Scientist: Our 67-residue minibinder covers a mostly helical surface, with hydrophobic side chains flanked by charges, on a PIN domain nucleic-acid-binding protein from Planctomycetia.

The target is: MNAVDTNVLVYVVDAEEPVKQKKAIELLDGLAKASVQTVLLWQAAAEFLRCMRRWEAAGRITRDNTEAYLRQLDAMFEYVYPVRQILDVALDLSSRYSLSHCDSVLLGACVHAGIQTLYTEDLDAKTTYDGVSIVNPFA

The starting binder is: MRKRRRRVLRVLKYLIQMLMMSLMQVDLIYAQNNGDDDDDEVRDVKKFLRELKEEFEEEIEELEEEE

Computed backbone of the complex, before any changes:
């Protein structure tokens, strides 16, 4: 399975970053064609919503736009939901790697779900975290 | 094969919808950031997004022709 981080999802809808928007959209197109499924981690969806709510507060988008974006994510991805064991995996990762709290929980979800590749710009792209490969699609 | 093609078509159609929503918001986004944004910048961003949308529409047509 593949997964994408929150920033990838935000760039898909971010006209202020047209070059990164193109790269994110091209990534999702390529992942849809792959034989390996791409899933949506709950944490990535929750943080995407937080970003959309900030855009609403700034008047950049409407609540109707946010709801449409969520329905579009629902249509493009199967969700992977959190389980309590992810917290134990996250603590173990944080003891072995220099990770922020949010990154350790995200990677804990990836390791627990058996994610092979995580697409993100925020982690070391040359590091493998317990079988999870990091790819920066914007490099 | 038929299942993967349907997944690709579905993802492309929703990506196009997201691009259309971005196009509709470009004037609002650039006005909020600067109120005096250059019309050339807005035009260039819209052209970029339209060309990308057209690219995906062509891909949809190719996939549907293979059916």
């Amino acid at each position: 399975m593949n997964a994408v981080d929150t920033n990838v999802l935000v760039y898909v809808v971010d006209a202020e970053e047209p070059v990164k928007q193109k790269k994110a959209i091209e990534l999702l197109d390529g992942l849809a064609k792959a034989s390996v499924q791409t899933v949506l981690l709950w944490q990535a969806a929750a943080e995407f919503l937080r970003c959309m709510r900030r855009w609403e507060a700034a008047g950049r988008i409407t609540r109707d736009n946010t709801e449409a974006y969520l329905r579009q994510l629902d249509a493009m991805f199967e969700y992977v939901y959190p389980v309590r064991q992810i917290l134990d995996v996250a603590l173990d990762l944080s003891s072995r790697y220099s990770l922020s709290h949010c990154d350790s929980v995200l990677l804990g979800a990836c390791v627990h779900a058996g994610i092979q590749t995580l697409y993100t710009e925020d982690l070391d792209a040359k590091t493998t975290y317990d079988g999870v490969s990091i790819v920066n699609p914007f490099a | 094969m038929r299942k993967r093609r349907r997944r690709v078509l579905r993802v492309l159609k929703y990506l196009i919808q997201m691009l259309m929503m971005s196009l509709m918001q470009v004037d609002l986004i650039y006005a909020q950031n600067n109120g005096d944004d250059d019309d050339d910048e807005v035009r260039d961003v819209k052209k970029f997004l339209r060309e990308l949308k057209e690219e995906f529409e062509e891909e949809i047509e190719e996939l549907e022709e293979e059916e």

Colleague: The binder's first helix lies across target A32, M76 and Y69, while its second covers target K22 and I25. All structures and binding effects here are computed predictions, not measurements. Each round mutates the reference, meaning the best design so far.

Scientist: Binder S22 hydrogen-bonds to target Q21. Should S to V at position 22 be avoided?

Colleague: In this background, yes: predicted binding drops sharply, and no reliable pose emerges. Losing the hydroxyl's hydrogen bond may contribute.

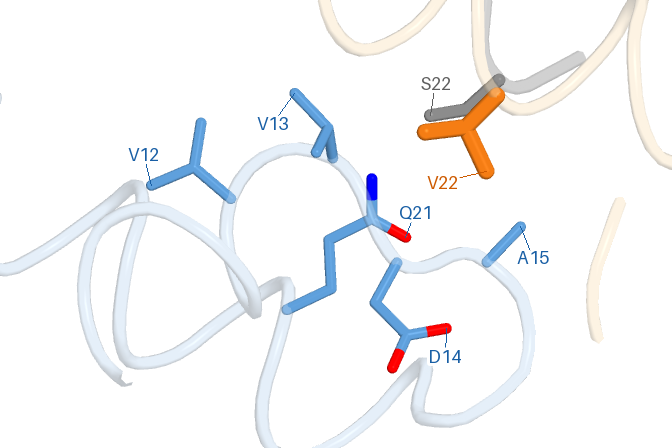
S to V at position 22, overlaid on the earlier pose, with the old side chain gray, the new orange, and target residues including V13 and Q21 blue. These views use one predicted model apiece and draw its polar contacts as dashes; a bond that most other predictions lack is treated as absent in the text.

Scientist: Binder E65, in the second helix, has no lasting target contact. With only E to A at position 65, would binding stay the same?

Colleague: No, it is predicted to rise greatly, and this becomes the reference. Alanine makes no lasting contact either; perhaps it steadies the helix by easing repulsion among neighbouring glutamates.

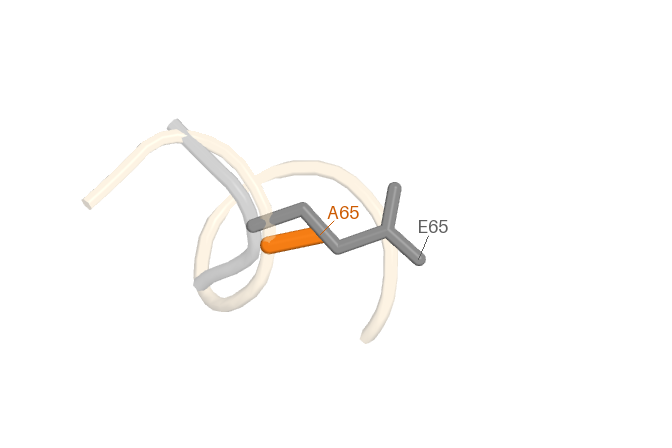
E to A at position 65, with no target residue nearby.

Scientist: Binder L52 rests against target K22. Does L to I at position 52 hurt binding?

Colleague: Yes, badly, the predictions say. Isoleucine still meets target K22, so the contacts don't explain it.

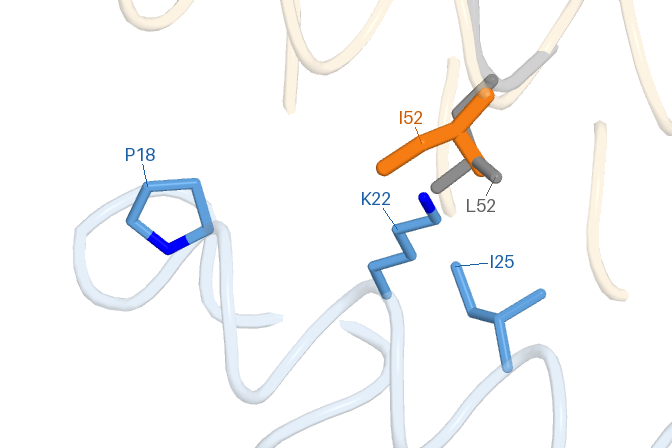
L to I at position 52, near target P18, K22 and I25.

Scientist: Binder V11 touches target A32 and M76, and binder F48 touches target P18, V19 and K22. Is V to M at position 11 with F to T at position 48 favourable or unfavourable?

Colleague: Strongly unfavourable in the model, with no dependable placement. Methionine may crowd its site, or threonine may cover too little surface.

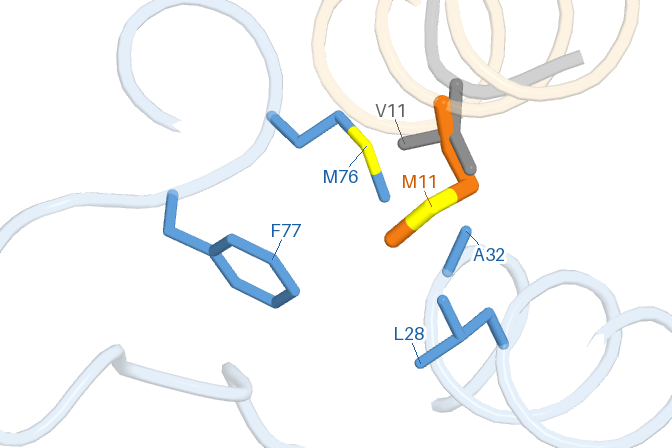
V to M at position 11, near target L28, A32, M76 and F77.

Scientist: Binder V8 meets target A32 and K33, and binder I29 meets target E16 and R60. With V to Y at position 8 and I to A at position 29, would binding suffer?

Colleague: Yes, a large loss is predicted. Tyrosine keeps both neighbours and hydrogen-bonds to target D29, but alanine loses its contacts, and binder R4 and L12 lose packing. Either mutation could be responsible.

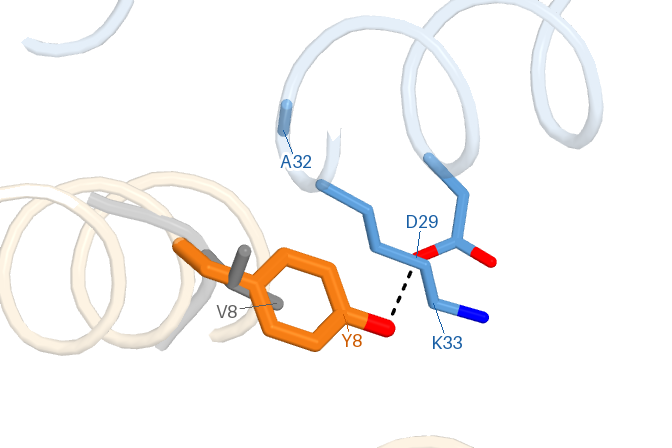
V to Y at position 8, near target D29, A32 and K33.

Scientist: Binder I29 lies against target E16 and R60, while binder Q32 grazes target A58 and G59. Should I to K at position 29 with Q to P at position 32 be avoided?

Colleague: Yes, predicted binding drops. Lysine forms a salt bridge with target E16, while proline has no stable contact and may disrupt the first helix.

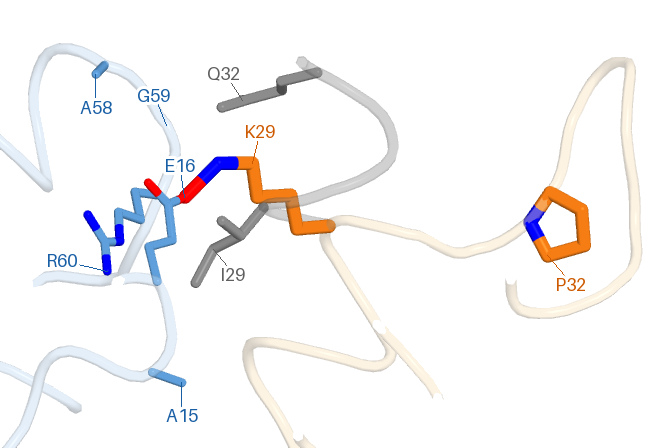
I to K at position 29 and Q to P at position 32, near target E16, G59 and R60.

Scientist: Binder R10 hydrogen-bonds to target A75's backbone, and binder L28 touches target R60. Would binding be unchanged by R to N at position 10 with L to W at position 28?

Colleague: No, modelled binding falls steeply. Tryptophan covers target G59 and R60, and binder Q25 gains hydrogen bonds, but asparagine only brushes target A75. It is probably too short to replace arginine.

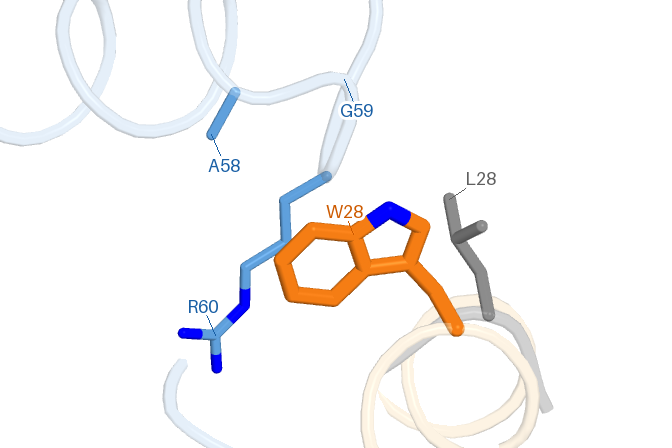
L to W at position 28, near target A58, G59 and R60.

Scientist: Binder V8 still meets target A32 and K33, and binder I29 target E16 and R60. Does V to I at position 8 with I to K at position 29 hurt?

Colleague: Yes, weaker binding is expected. Isoleucine keeps only target K33, and lysine again pairs with target E16. That salt bridge may not repay the lost packing.

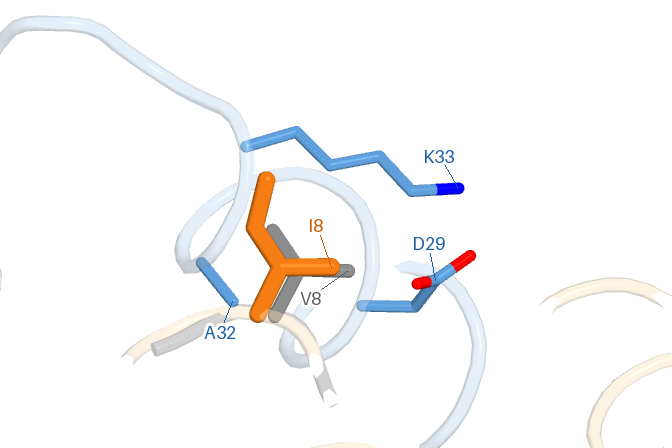
V to I at position 8, near target D29, A32 and K33.

Scientist: Binder E67, at the chain's end, has no persistent target contact. Is E to N at position 67 favourable or unfavourable?

Colleague: Very unfavourable, as computed. Asparagine removes a charge and also stays free of the target, so the contacts offer no explanation.

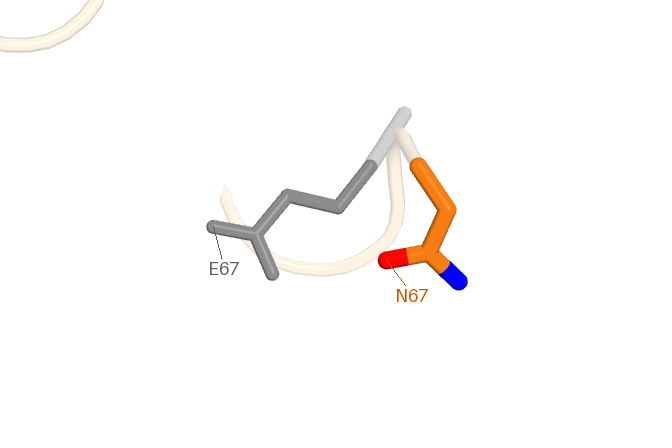
E to N at position 67, with no target residue nearby.

Scientist: Binder Y14 covers target Q72, A75 and M76, and binder S22 bonds to target Q21. With Y to A at position 14 and S to V at position 22, would binding suffer?

Colleague: No, predicted binding improves, and both join the reference. Alanine retains target Q72 and M76, while valine meets target V13. Since valine alone fared badly earlier, removing the bulky ring may let the helix settle to suit it, though binder position 65 also differs now.

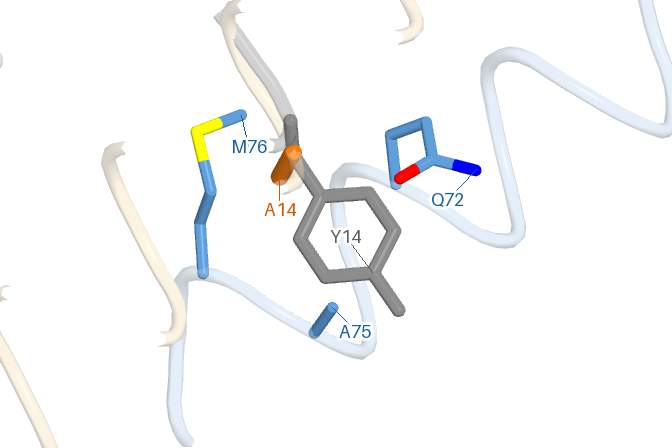
Y to A at position 14, near target Q72, A75 and M76.

Scientist: Binder R10 bonds to target A75's backbone, and binder L49 skims target Q21. Should R to Y at position 10 with L to F at position 49 be avoided?

Colleague: Yes, expected binding is far weaker. Phenylalanine nestles against target Q21 and I25, but tyrosine hardly reaches target A75. The lost backbone bond is again a suspect.

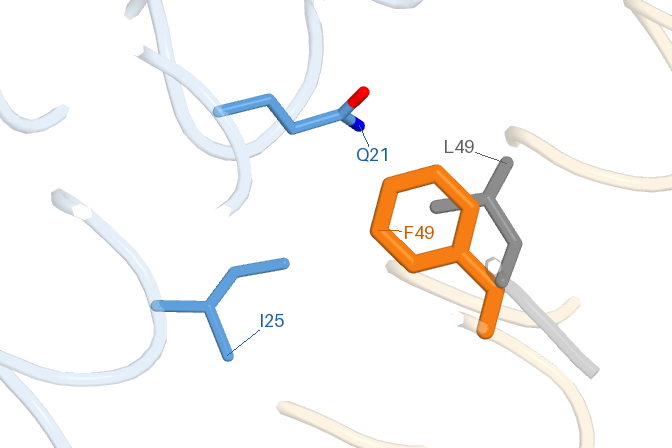
L to F at position 49, near target Q21 and I25.

Scientist: Binder R5, early in the first helix, has no regular target partner. With just R to T at position 5, would binding stay the same?

Colleague: No, it falls greatly in the predictions, leaving no trustworthy pose. Contacts don't explain that, although threonine generally suits helices less well.

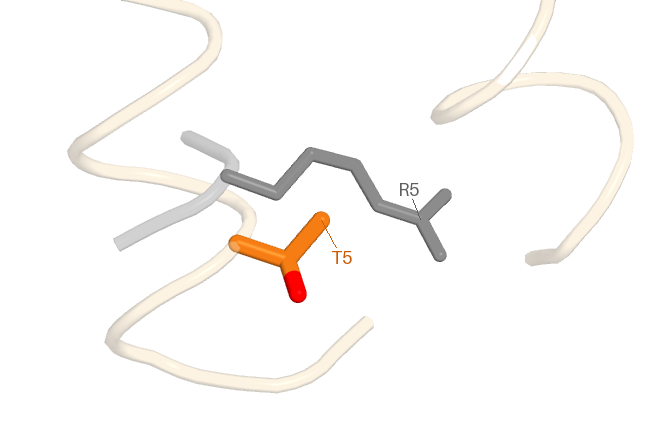
R to T at position 5, with no target residue nearby.

Scientist: Binder V11 sits on target A32 and M76, and binder E59 pairs with target K33 near target D29. Does V to W at position 11 with E to D at position 59 hurt?

Colleague: Yes, predicted binding suffers severely. Aspartate keeps the salt bridge, and tryptophan adds target L28, L31, T38 and F77. However, binder R7 loses its backbone bonds to target A32 and A34, suggesting that the large ring displaces the helix.

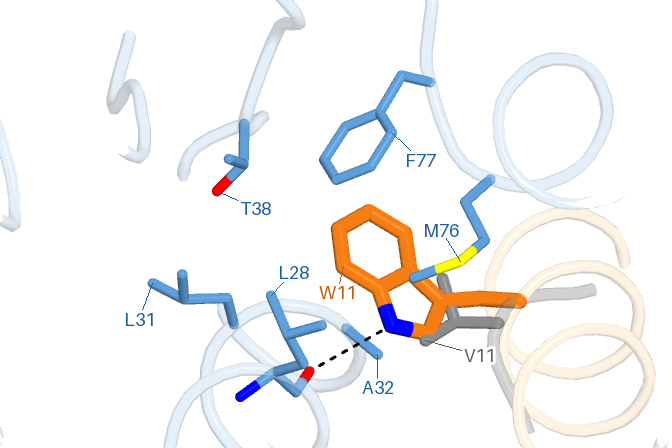
V to W at position 11, near target L28, A32, M76 and F77.

Scientist: Binder Q25 touches target I61 and hydrogen-bonds to target Y69, while binder E59 pairs with target K33. Is Q to R at position 25 with E to R at position 59 favourable or unfavourable?

Colleague: Highly unfavourable in the model, with the pose uncertain. The arginines might be repelled by target R60 and K33.

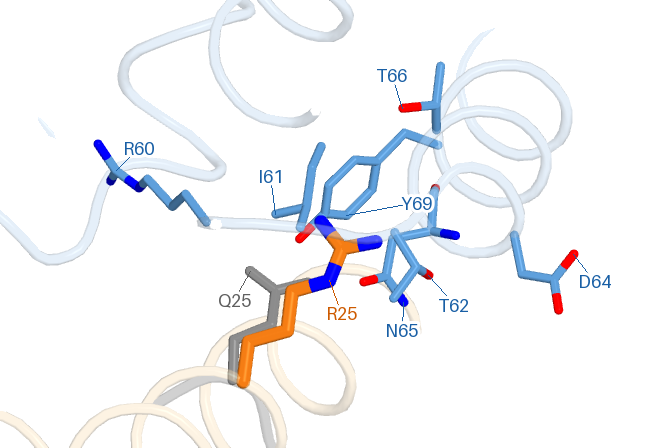
Q to R at position 25, overlaid on the earlier pose, near target R60, I61 and Y69.

Scientist: In the second helix, binder D40 lacks a lasting contact and binder F48 leans on target K22. With D to P at position 40 and F to Q at position 48, would binding suffer?

Colleague: No, it is predicted to improve, and both enter the reference. Glutamine keeps target K22 and hydrogen-bonds to target P18's backbone, which may suit this polar edge. Proline stays off the target but could stabilise the helix's start. Their shares can't be separated.

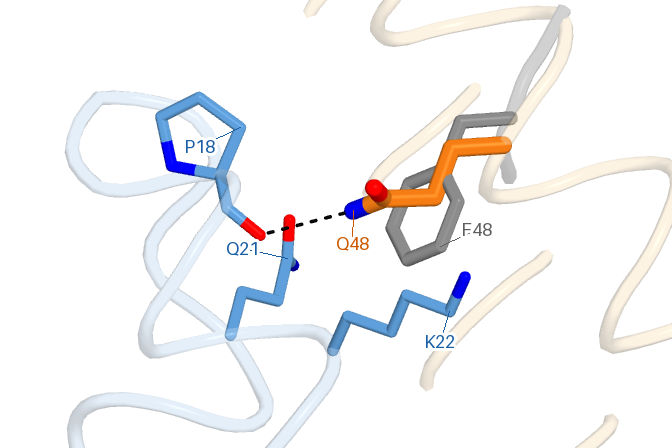
F to Q at position 48, near target P18, Q21 and K22.

Scientist: Binder M21 contacts target N65, A68 and Y69, and binder L52 now touches target I25. Should M to V at position 21 with L to I at position 52 be avoided?

Colleague: Not necessarily; the prediction is neutral, so the reference stands. Valine loses target A68, and isoleucine keeps target I25. Isoleucine's earlier penalty apparently depends on its surroundings.

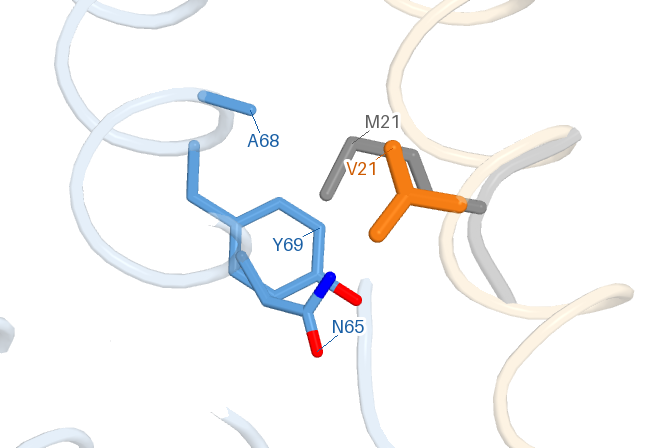
M to V at position 21, near target N65, A68 and Y69.

Scientist: Binder Q25 now only grazes target R60, I61 and Y69. With Q to E at position 25 alone, would binding stay the same?

Colleague: Yes, roughly, as modelled, and it isn't kept. Glutamate rests against target I61 but forms no salt bridge, perhaps explaining the lack of gain.

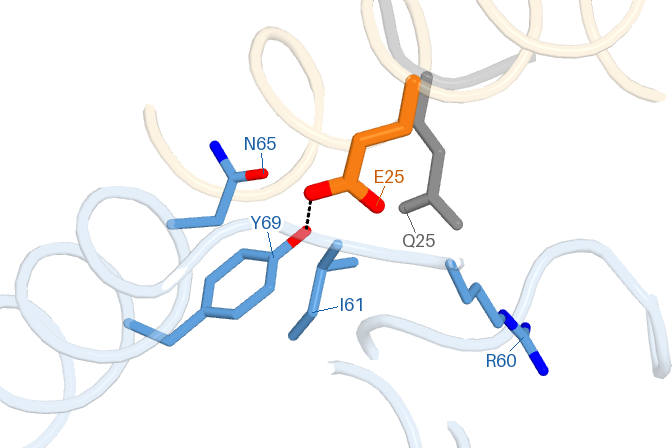
Q to E at position 25, near target R60, I61 and Y69.

Scientist: Binder G35 sits in a loop without sustained target contact. Does G to A at position 35 hurt?

Colleague: No, predicted binding is essentially unchanged, and the reference stays. Alanine also has no partner, so the loop probably just tolerates a methyl group.

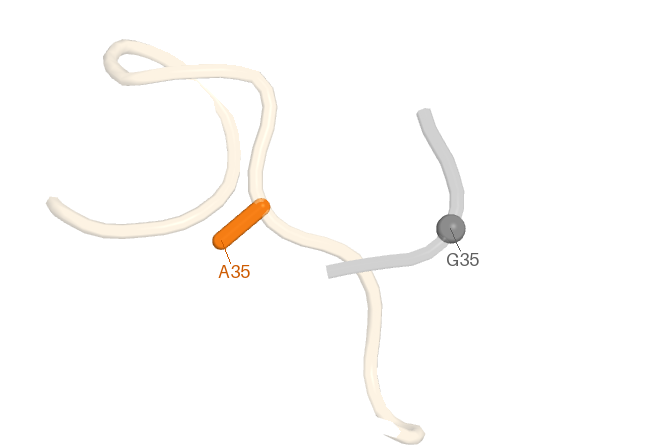
G to A at position 35, with the old binder overlaid on the new pose and no target residue nearby.

Scientist: Binder L12 lightly brushes target D29. With L to K at position 12, would binding suffer?

Colleague: Yes, it is expected to weaken. Lysine forms a salt bridge with target D29 but approaches target K33, which loses its bridge to binder E59. Repulsion and that loss probably outweigh the gain.

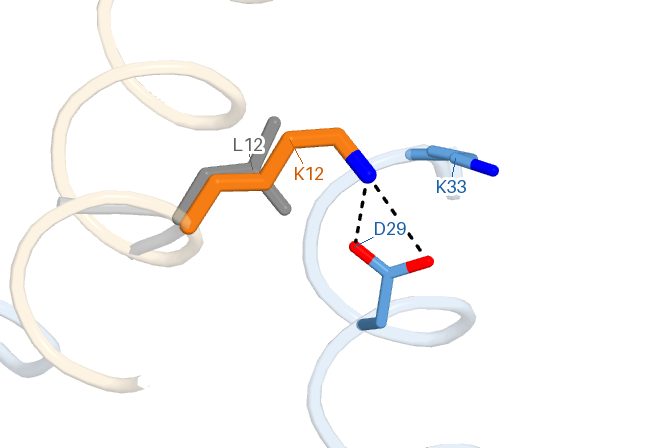
L to K at position 12, near target D29 and K33.

Scientist: Which design comes out best?

Colleague: The one with binder A14, V22, P40, Q48 and A65. It is predicted to bind far better than the start, with a confidently modelled interface.

Its sequence is: MRKRRRRVLRVLKALIQMLMMVLMQVDLIYAQNNGDDDDPEVRDVKKQLRELKEEFEEEIEELEAEE

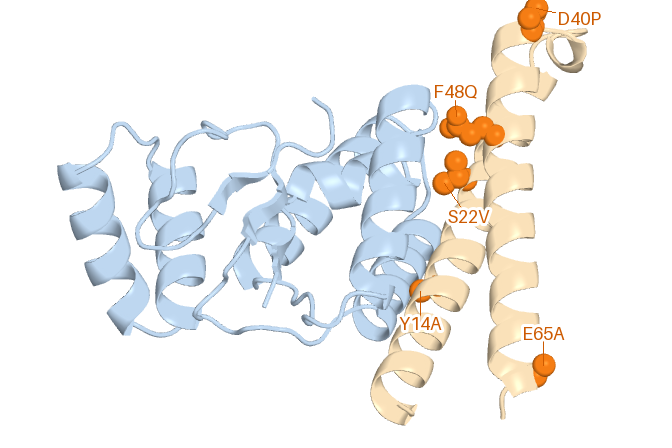
The final complex, with the target pale blue, the binder pale orange and the mutated side chains as orange spheres.

Scientist: So what does this target want from a binder?

Colleague: The predictions favour a hydrophobic core: binder V11, L15 and M18 around target M76, and binder L19, L52 and F56 against target I25, though most of these are never varied. They favour small A14 together with nonpolar V22, and polar Q48 together with P40, on the binder. At the rim, they favour long arginines at binder positions 7 and 10 reaching the target backbone, and an acid at position 59 facing target K33.

They disfavour lysine at binder position 12 and, judging only from paired mutations, extra bulk at 8 or 11 and replacement of R10 or I29. Added contacts alone promise no gain. Away from the interface, they prefer binder R5, A65 and E67, for reasons the contacts don't reveal.